The surface this minibinder covered on deoxyuridine 5'-triphosphate nucleotidohydrolase had two parts: a largely hydrophobic patch of strands edged by loops and a short helix, and an extended stretch near the C-terminus. The 71-residue binder met them with five strands and a helix.

Target sequence: MNNSNSQTIVKVKCLTPTAQIPKYEHPGDSGADLVAITEHTLKPMQWFAISTGISVEVPLGYEIQVRPRSGLASKNGITVLNTPGTIDSGYRGEIKVILLNLGPENFKITPGMKIAQLVIAPVVKGIFQEVDELSWSQRGSKGFGSTGIIDVDG

Starting binder: HERDRYRILASALLPLADGKELIILLAEDEDGRRGILFIVEDPEGNLEVYPFATEPRDVWRTLRRILEAAQ

The predicted pose of the binder on its target:
């Protein structure tokens, strides 16, 4: 669905005068820019929740995802910690971006800086059916499965 | 023993080229040291697991290597 024509209205409340409405940078972008309203310096291996000064309302059937901005990841090693990775349609609190510095140097966040991207995604509701067996797939049981505690083969 | 045990504190997911994904795990080892596990998953579900990195320069070196290889 890379060329979807679907659009939905996302209501945005600016919680401070300096907040900026998310904006898509290029035609076809899946994510709109999220902009910091505060200053903070991240040391290597530190994380911090950065204020954007906005809250949003999406229609039922949609969720909001906060994703890393590729330029910050590739150039500075900055990524987004987001354990569920989603903001459901009922959330009305401020959107904060948890940034993690995986780079070797301090990274300074300044007001007005684009720090992440906001992606609007449809959410389907599953009907769960218990079965004894699953059909064959090429992937099988491969893949990364659990959070919490993992064992890593050497 | 070929396994190391980690407690996962947080995760991030970064899409890479050719349908691959980089899974970034903020983790704690059995000695309580915090670090990063990088895992690259291809579209077929095969995983490449990189060594647990606790020093910032090792974390950055590994990340840069993964991102450069994905080009």
């Amino acid at each position: 669905m890379n060329n979807s024509n679907s659009q939905t209205i996302v209501k945005v409340k600016c919680l401070t005068p300096t907040a900026q409405i998310p904006k898509y940078e290029h035609p076809g972008d899946s994510g709109a820019d999220l902009v910091a309203i505060t200053e903070h310096t991240l040391k290597p291996m530190q994380w911090f929740a950065i204020s954007t000064g906005i809250s949003v309302e999406v229609p039922l059937g949609y969720e909001i995802q906060v994703r890393p901005r590729s330029g910050l990841a590739s150039k500075n090693g900055i990524t987004v910690l987001n354990t569920p990775g989603t903001i459901d349609s009922g959330y009305r609190g401020e959107i904060k971006v948890i940034l993690l510095n995986l780079g070797p140097e301090n990274f300074k966040i300044t007001p007005g800086m684009k720090i992440a991207q906001l992606v609007i995604a449809p959410v389907v509701k599953g009907i769960f059916q218990e079965v004894d067996e699953l059909s064959w797939s090429q992937r099988g049981s491969k893949g990364f499965g659990s959070t919490g505690i993992i064992d890593v083969d050497g | 023993h070929e396994r190391d045990r980690y407690r996962i504190l947080a995760s991030a997911l970064l899409p890479l080229a050719d349908g691959k994904e980089l899974i970034i795990l903020l983790a704690e080892d059995e000695d309580g040291r915090r670090g990063i596990l990088f895992i690259v998953e291809d579209p077929e579900g095969n995983l490449e697991v990189y060594p647990f990195a606790t020093e910032p320069r090792d974390v950055w070196r590994t990340l840069r290597r993964i991102l450069e290889a994905a080009q």

All structures and effects here were computed, and none was confirmed by experiment. Each mutant was made from the best binder so far, called the template, and compared with it.

## Glu44 to Asn, Leu63 to Tyr

With Glu44 to Asn and Leu63 to Tyr, predicted binding improved, and both edits entered the template. On the binder's helix, Leu63 had rested against the target's Leu102. Tyrosine kept that contact, reached the target's Ala73 and Gly77, and hydrogen-bonded to the Ala73 backbone, something a leucine side chain cannot do. In a binder loop, Asn44 grazed the target's Gln138, where Glu44 had made no lasting contact. Tyrosine looked the likelier contributor, but neither edit was tried alone.

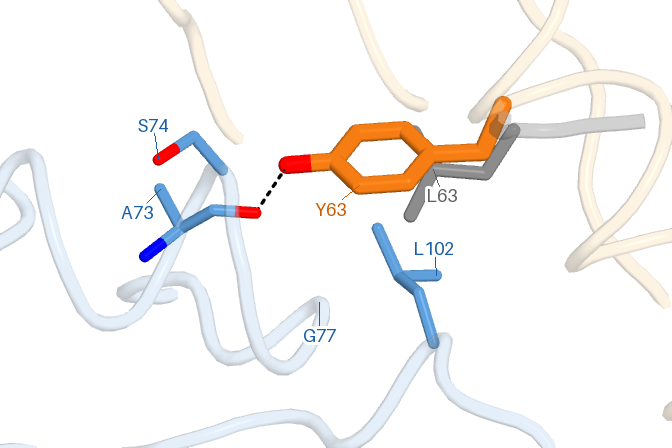
Leu63 to Tyr, with the old side chain in gray, the new one in orange, and the target's Ala73, Ser74, Gly77 and Leu102 in blue. In every panel, a dashed line is a polar contact in that particular model; only those that persist from model to model count as bonds in the text.

## Glu2 to Asp

The computed effect of Glu2 to Asp was neutral, so the template stood. Both residues, near the binder's N-terminus, made a backbone hydrogen bond with the target's Gly154, an interaction that need not depend on side-chain length.

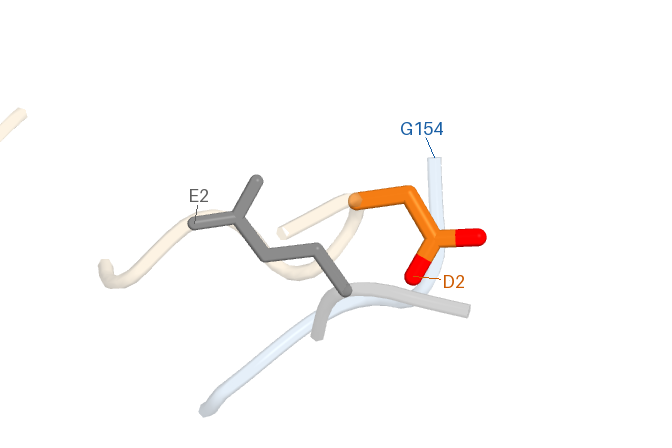
Glu2 to Asp beside the target's Gly154.

## Ala12 to Phe

Following Ala12 to Phe, the binder was predicted to hold less tightly, and alanine stayed. From the second strand, Ala12 had touched the target's Leu81, and the ring added the target's Trp47 and Leu100. But neighboring Ser11 lost its backbone hydrogen bond with the target's Asn82, while its loop formed new ones to the target's Gly145 and Ser146. The extra bulk may have pushed that loop into a poorer arrangement.

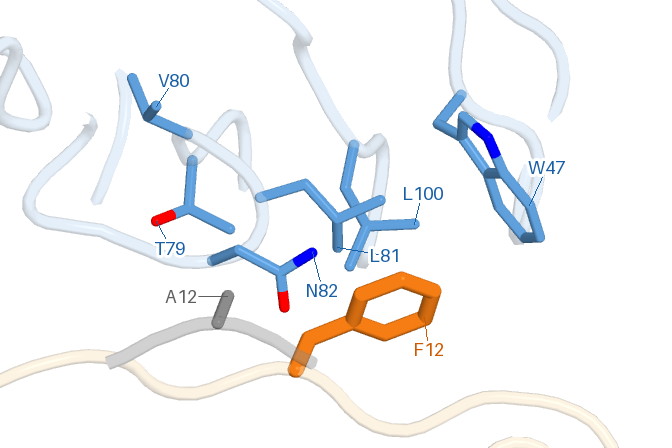
Ala12 to Phe among the target's Trp47, Leu81, Asn82 and Leu100.

## Asn46 to Glu

Modelled binding was preserved under Asn46 to Glu, which was not adopted. This fifth-strand position traded a faint contact with the target's Gln138 for an equally faint one with its Lys142, and the new charge formed no salt bridge.

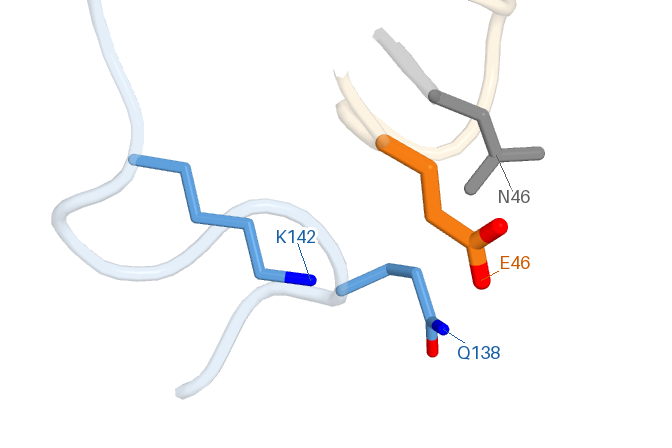
Asn46 to Glu near the target's Gln138 and Lys142.

## Ile8 to Leu, Trp60 to Tyr

The predicted effect of Ile8 to Leu with Trp60 to Tyr was strongly unfavorable, and both were dropped. Ile8, in the first strand, had paired its backbone with the target's Gly148 and nestled among residues from Ser146 to Ile150. On the binder's helix, Trp60 had covered the target's Asn76, Gly103 and Pro104. The mutant could not be placed reliably on the target, and the loss could not be assigned to either edit.

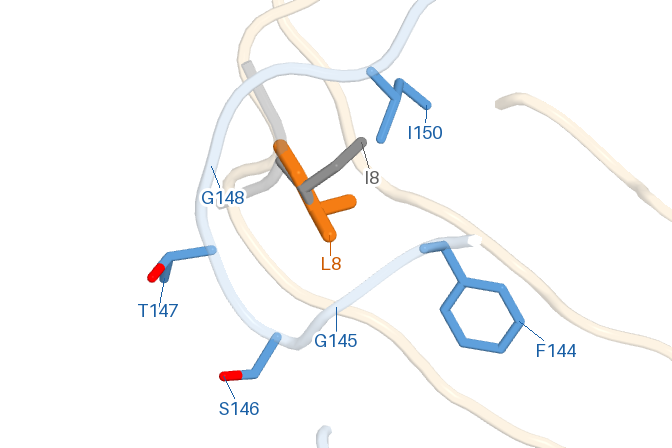
Ile8 to Leu beside the target's Ser146, Thr147, Gly148 and Ile150.

## Arg3 to Glu, Tyr63 to Phe

After Arg3 to Glu and Tyr63 to Phe, the binder was expected to bind far less tightly, so the template was retained. Arg3, in the first strand, had formed a salt bridge with the target's Asp153, which glutamate would tend to repel. Phenylalanine lacked the hydroxyl that Tyr63 had offered the target's Ala73 backbone. Either change could have mattered, and no dependable structure emerged to distinguish them.

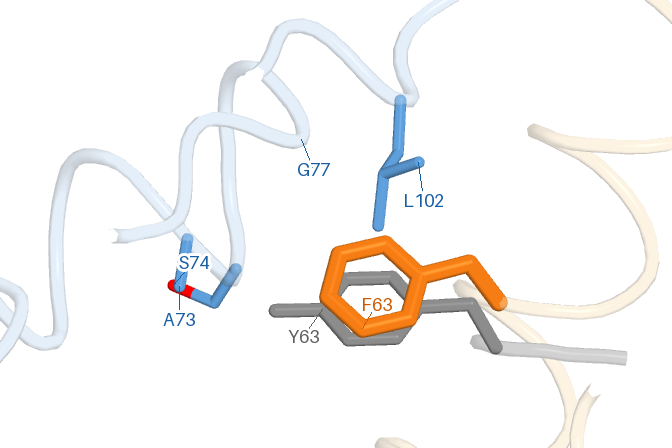
Tyr63 to Phe with the target's Ala73, Ser74, Gly77 and Leu102.

## Ser11 to Asn, Pro56 to Met

Predicted binding was severely impaired under Ser11 to Asn with Pro56 to Met, and neither was kept. The loop residue Ser11 had bonded to the backbone of the target's Asn82 and touched its Ser146. Pro56, early in the binder's helix, had sat against the target's Pro44 and Met45. Larger residues may have crowded either site, but the mutant's position was too uncertain to tell.

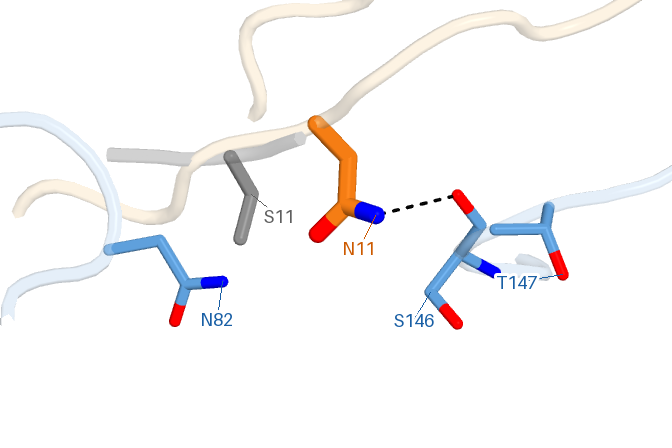
Ser11 to Asn near the target's Asn82, Ser146 and Thr147.

## Trp60 to Asn

Trp60 to Asn had a strongly unfavorable computed effect and was discarded. No trustworthy binding arrangement remained. A small polar amide probably could not replace the broad ring that had lain across the target's Asn76, Gly103 and Pro104.

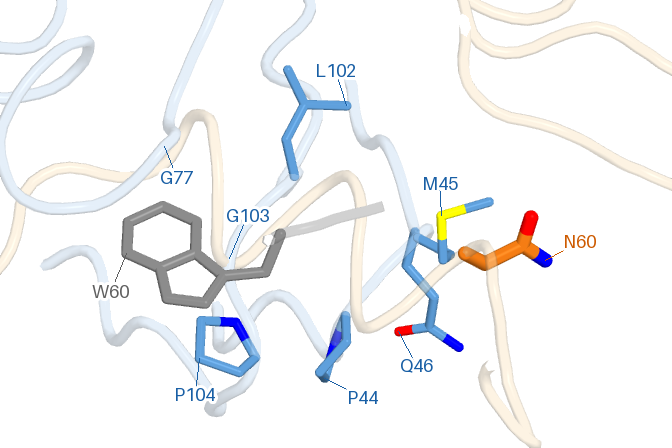
Trp60 to Asn, laid onto the template's pose, near the target's Gly77, Leu102, Gly103 and Pro104.

## Leu25 to Met

Following Leu25 to Met, the binder was predicted to hold about as tightly as the template, which stayed. Both third-strand side chains leaned on the target's Phe144, suggesting that either hydrophobic shape would serve. The binder's Ile8 lost touch with the target's Ser146 at no evident cost.

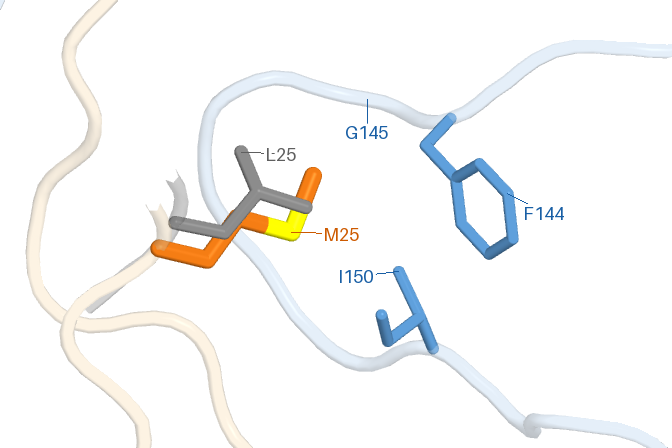
Leu25 to Met beside the target's Phe144, Gly145 and Ile150.

## Trp60 to Met

Modelled binding was badly impaired under Trp60 to Met, so tryptophan remained. The mutant had no reliable placement on the target. Methionine is hydrophobic but slim and flexible, so the surface around the target's Gly103 and Pro104 seemed to need size or flatness as well.

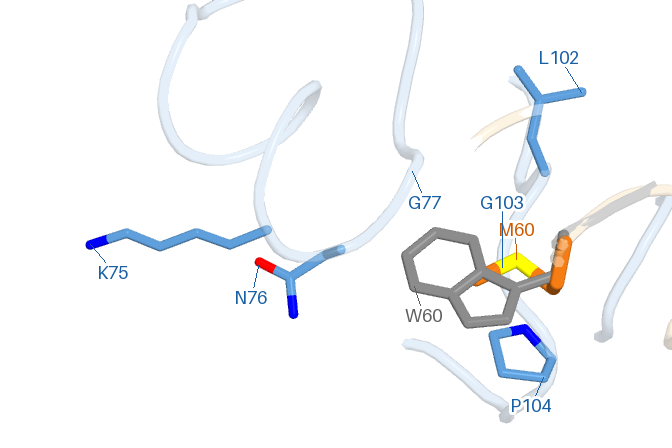
Trp60 to Met, laid onto the template's pose, near the target's Asn76, Gly103 and Pro104.

## Glu41 to Gln, Val59 to Ala

The prediction for Glu41 to Gln with Val59 to Ala was unfavorable, and the pair was set aside. In the fourth strand, Glu41's salt bridge with the target's Arg139 became a plain hydrogen bond. On the helix, Val59 had pressed against the target's Met45 and Leu102, whereas alanine only brushed the latter. Several contacts elsewhere shifted too. Lost charge pairing, lost packing or both could have been responsible.

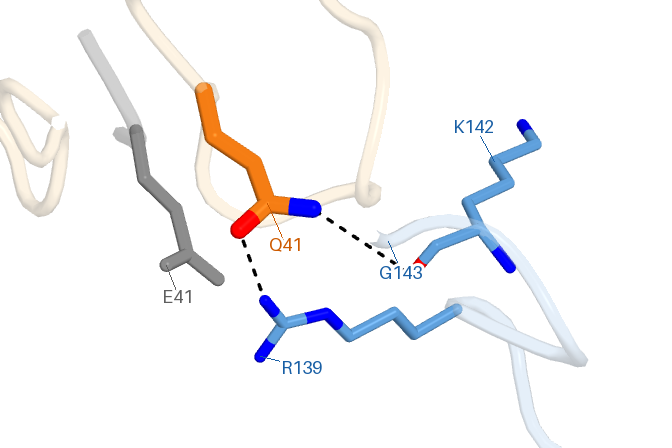
Glu41 to Gln with the target's Arg139, Lys142 and Gly143.

## Asp4 to Lys

After Asp4 to Lys, the binder was predicted to bind more tightly, and this mutant became the template. The contacts did not explain why, since both first-strand residues made the same backbone hydrogen bond with the target's Val152. A positive charge may simply have been more welcome near the target's Asp151 and Asp153.

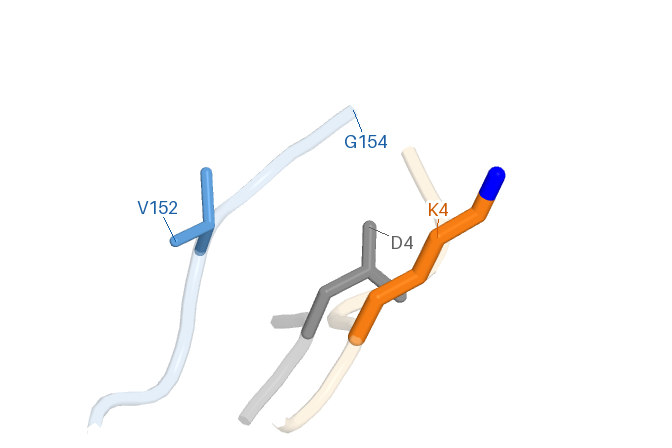
Asp4 to Lys beside the target's Val152 and Gly154.

## Ala10 to Tyr, Trp60 to Ile

Computed binding fell sharply under Ala10 to Tyr with Trp60 to Ile, and neither was carried forward. The loop residue Ala10 had touched the target's Leu81, and Trp60 had covered the target's Asn76, Gly103 and Pro104. The new contacts were too uncertain to read. Earlier mutants suggested that losing tryptophan could have been enough, leaving the tyrosine's effect unknown.

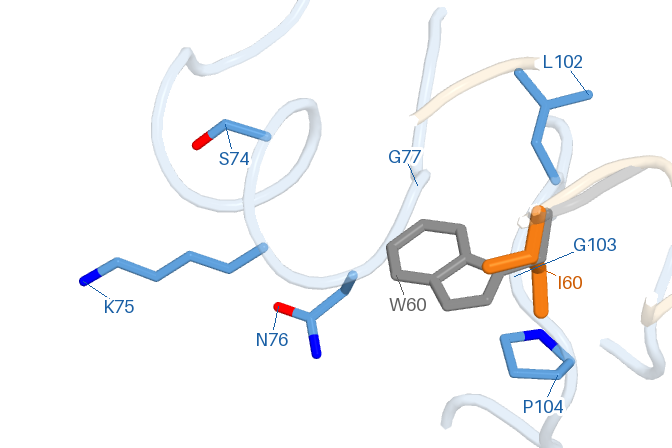
Trp60 to Ile, laid onto the template's pose, near the target's Asn76, Gly103 and Pro104.

## Arg34 to Gly

Arg34 to Gly had essentially no predicted effect, leaving the template unchanged. The fourth-strand arginine had lain against the target's Trp47, while glycine only skimmed its Met45. The arginine's contact was apparently dispensable.

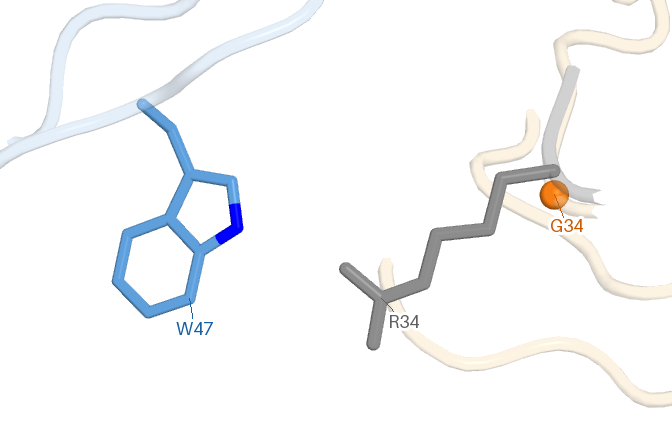
Arg34 to Gly beside the target's Trp47.

## Leu26 to Pro

Following Leu26 to Pro, the binder was expected to hold more tightly, and proline joined the template. It kept this third-strand position's contact with the target's Trp47 and added its Leu81. The binder's Leu9 and Ile23 also gained contacts, with the target's Trp47 and Phe144 respectively. Proline often disrupts strands, but here its compact ring may have let the surfaces settle closer.

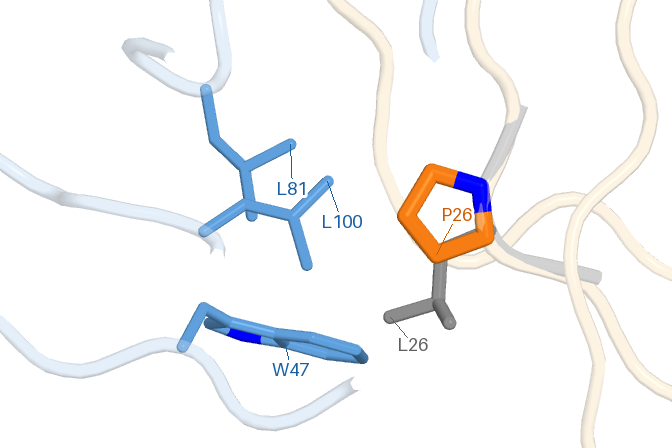
Leu26 to Pro among the target's Trp47, Leu81 and Leu100.

## Arg34 to Met

Predicted binding was preserved under Arg34 to Met, which was not taken up. In this template, arginine only grazed the target's Met45 and Trp47. Methionine met Trp47 more fully, while the binder's Tyr63 lost its packing against the target's Ala73. As with glycine, the side chain here seemed to matter little.

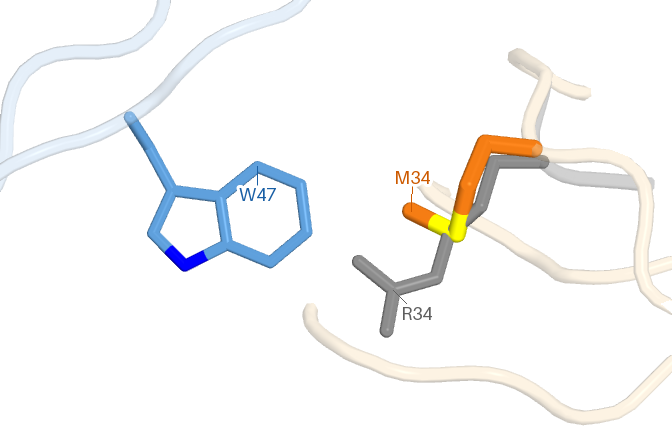
Arg34 to Met beside the target's Trp47.

## Ser11 to Asp

The computed effect of Ser11 to Asp was neutral, and serine stayed. Aspartate gave up the contact with the target's Ser146 but kept the backbone hydrogen bond with its Asn82. This tolerance hinted, without proof, that Pro56 to Met had been the costlier partner of Ser11 to Asn.

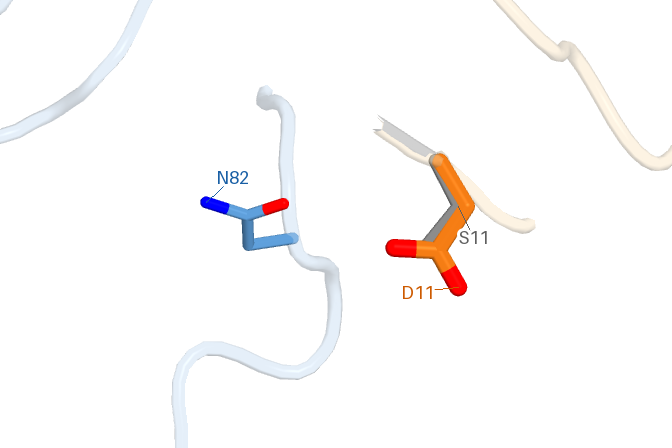
Ser11 to Asp beside the target's Asn82, with the old binder laid onto the new pose.

## What the predictions favored

The best design overall carried Asp4 to Lys, Leu26 to Pro, Glu44 to Asn and Leu63 to Tyr. Its predicted binding was far better than the starting binder's, and its interface was modelled with confidence.

Final binder: HERKRYRILASALLPLADGKELIILPAEDEDGRRGILFIVEDPNGNLEVYPFATEPRDVWRTYRRILEAAQ

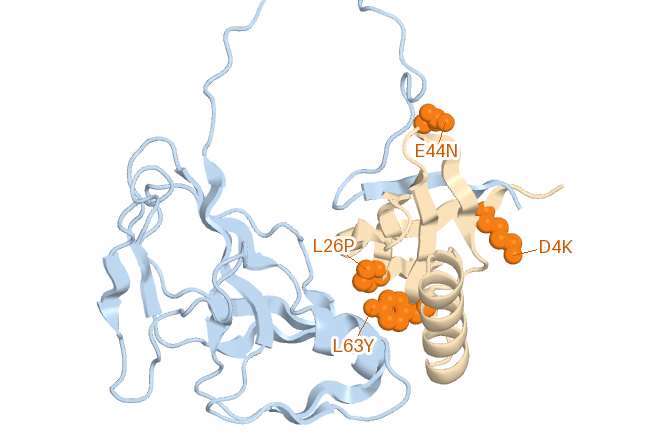
The whole final complex, with the target in pale blue, the binder in pale orange, and side chains that differ from the start as orange spheres.

Along the target's C-terminal stretch, the predictions favored a binder strand paired backbone to backbone, with positive residues at positions 3, 4 and 5 near the target's aspartates. Hydrophobic side chains at binder positions 23, 39 and 47 gathered around the target's Phe144, and an acid at 41 met its Arg139.

On the binder's helix, the clearest preference was for tryptophan at 60. The favored design also had tyrosine at 63 bonding to the target's backbone, and Pro56 and Val59 against the target's Met45, though these positions were only changed in paired edits. Facing the target's Trp47 and Leu81, compact residues did best: alanine at 12 and proline at 26.

Binder positions 2, 25, 34 and 46 tolerated the substitutions tried. The predictions argued against a bulky ring at 12 and against replacing Trp60, and, less certainly, against breaking the salt bridges or disturbing the fit of the binder's Ile8, Pro56, Val59 and Tyr63.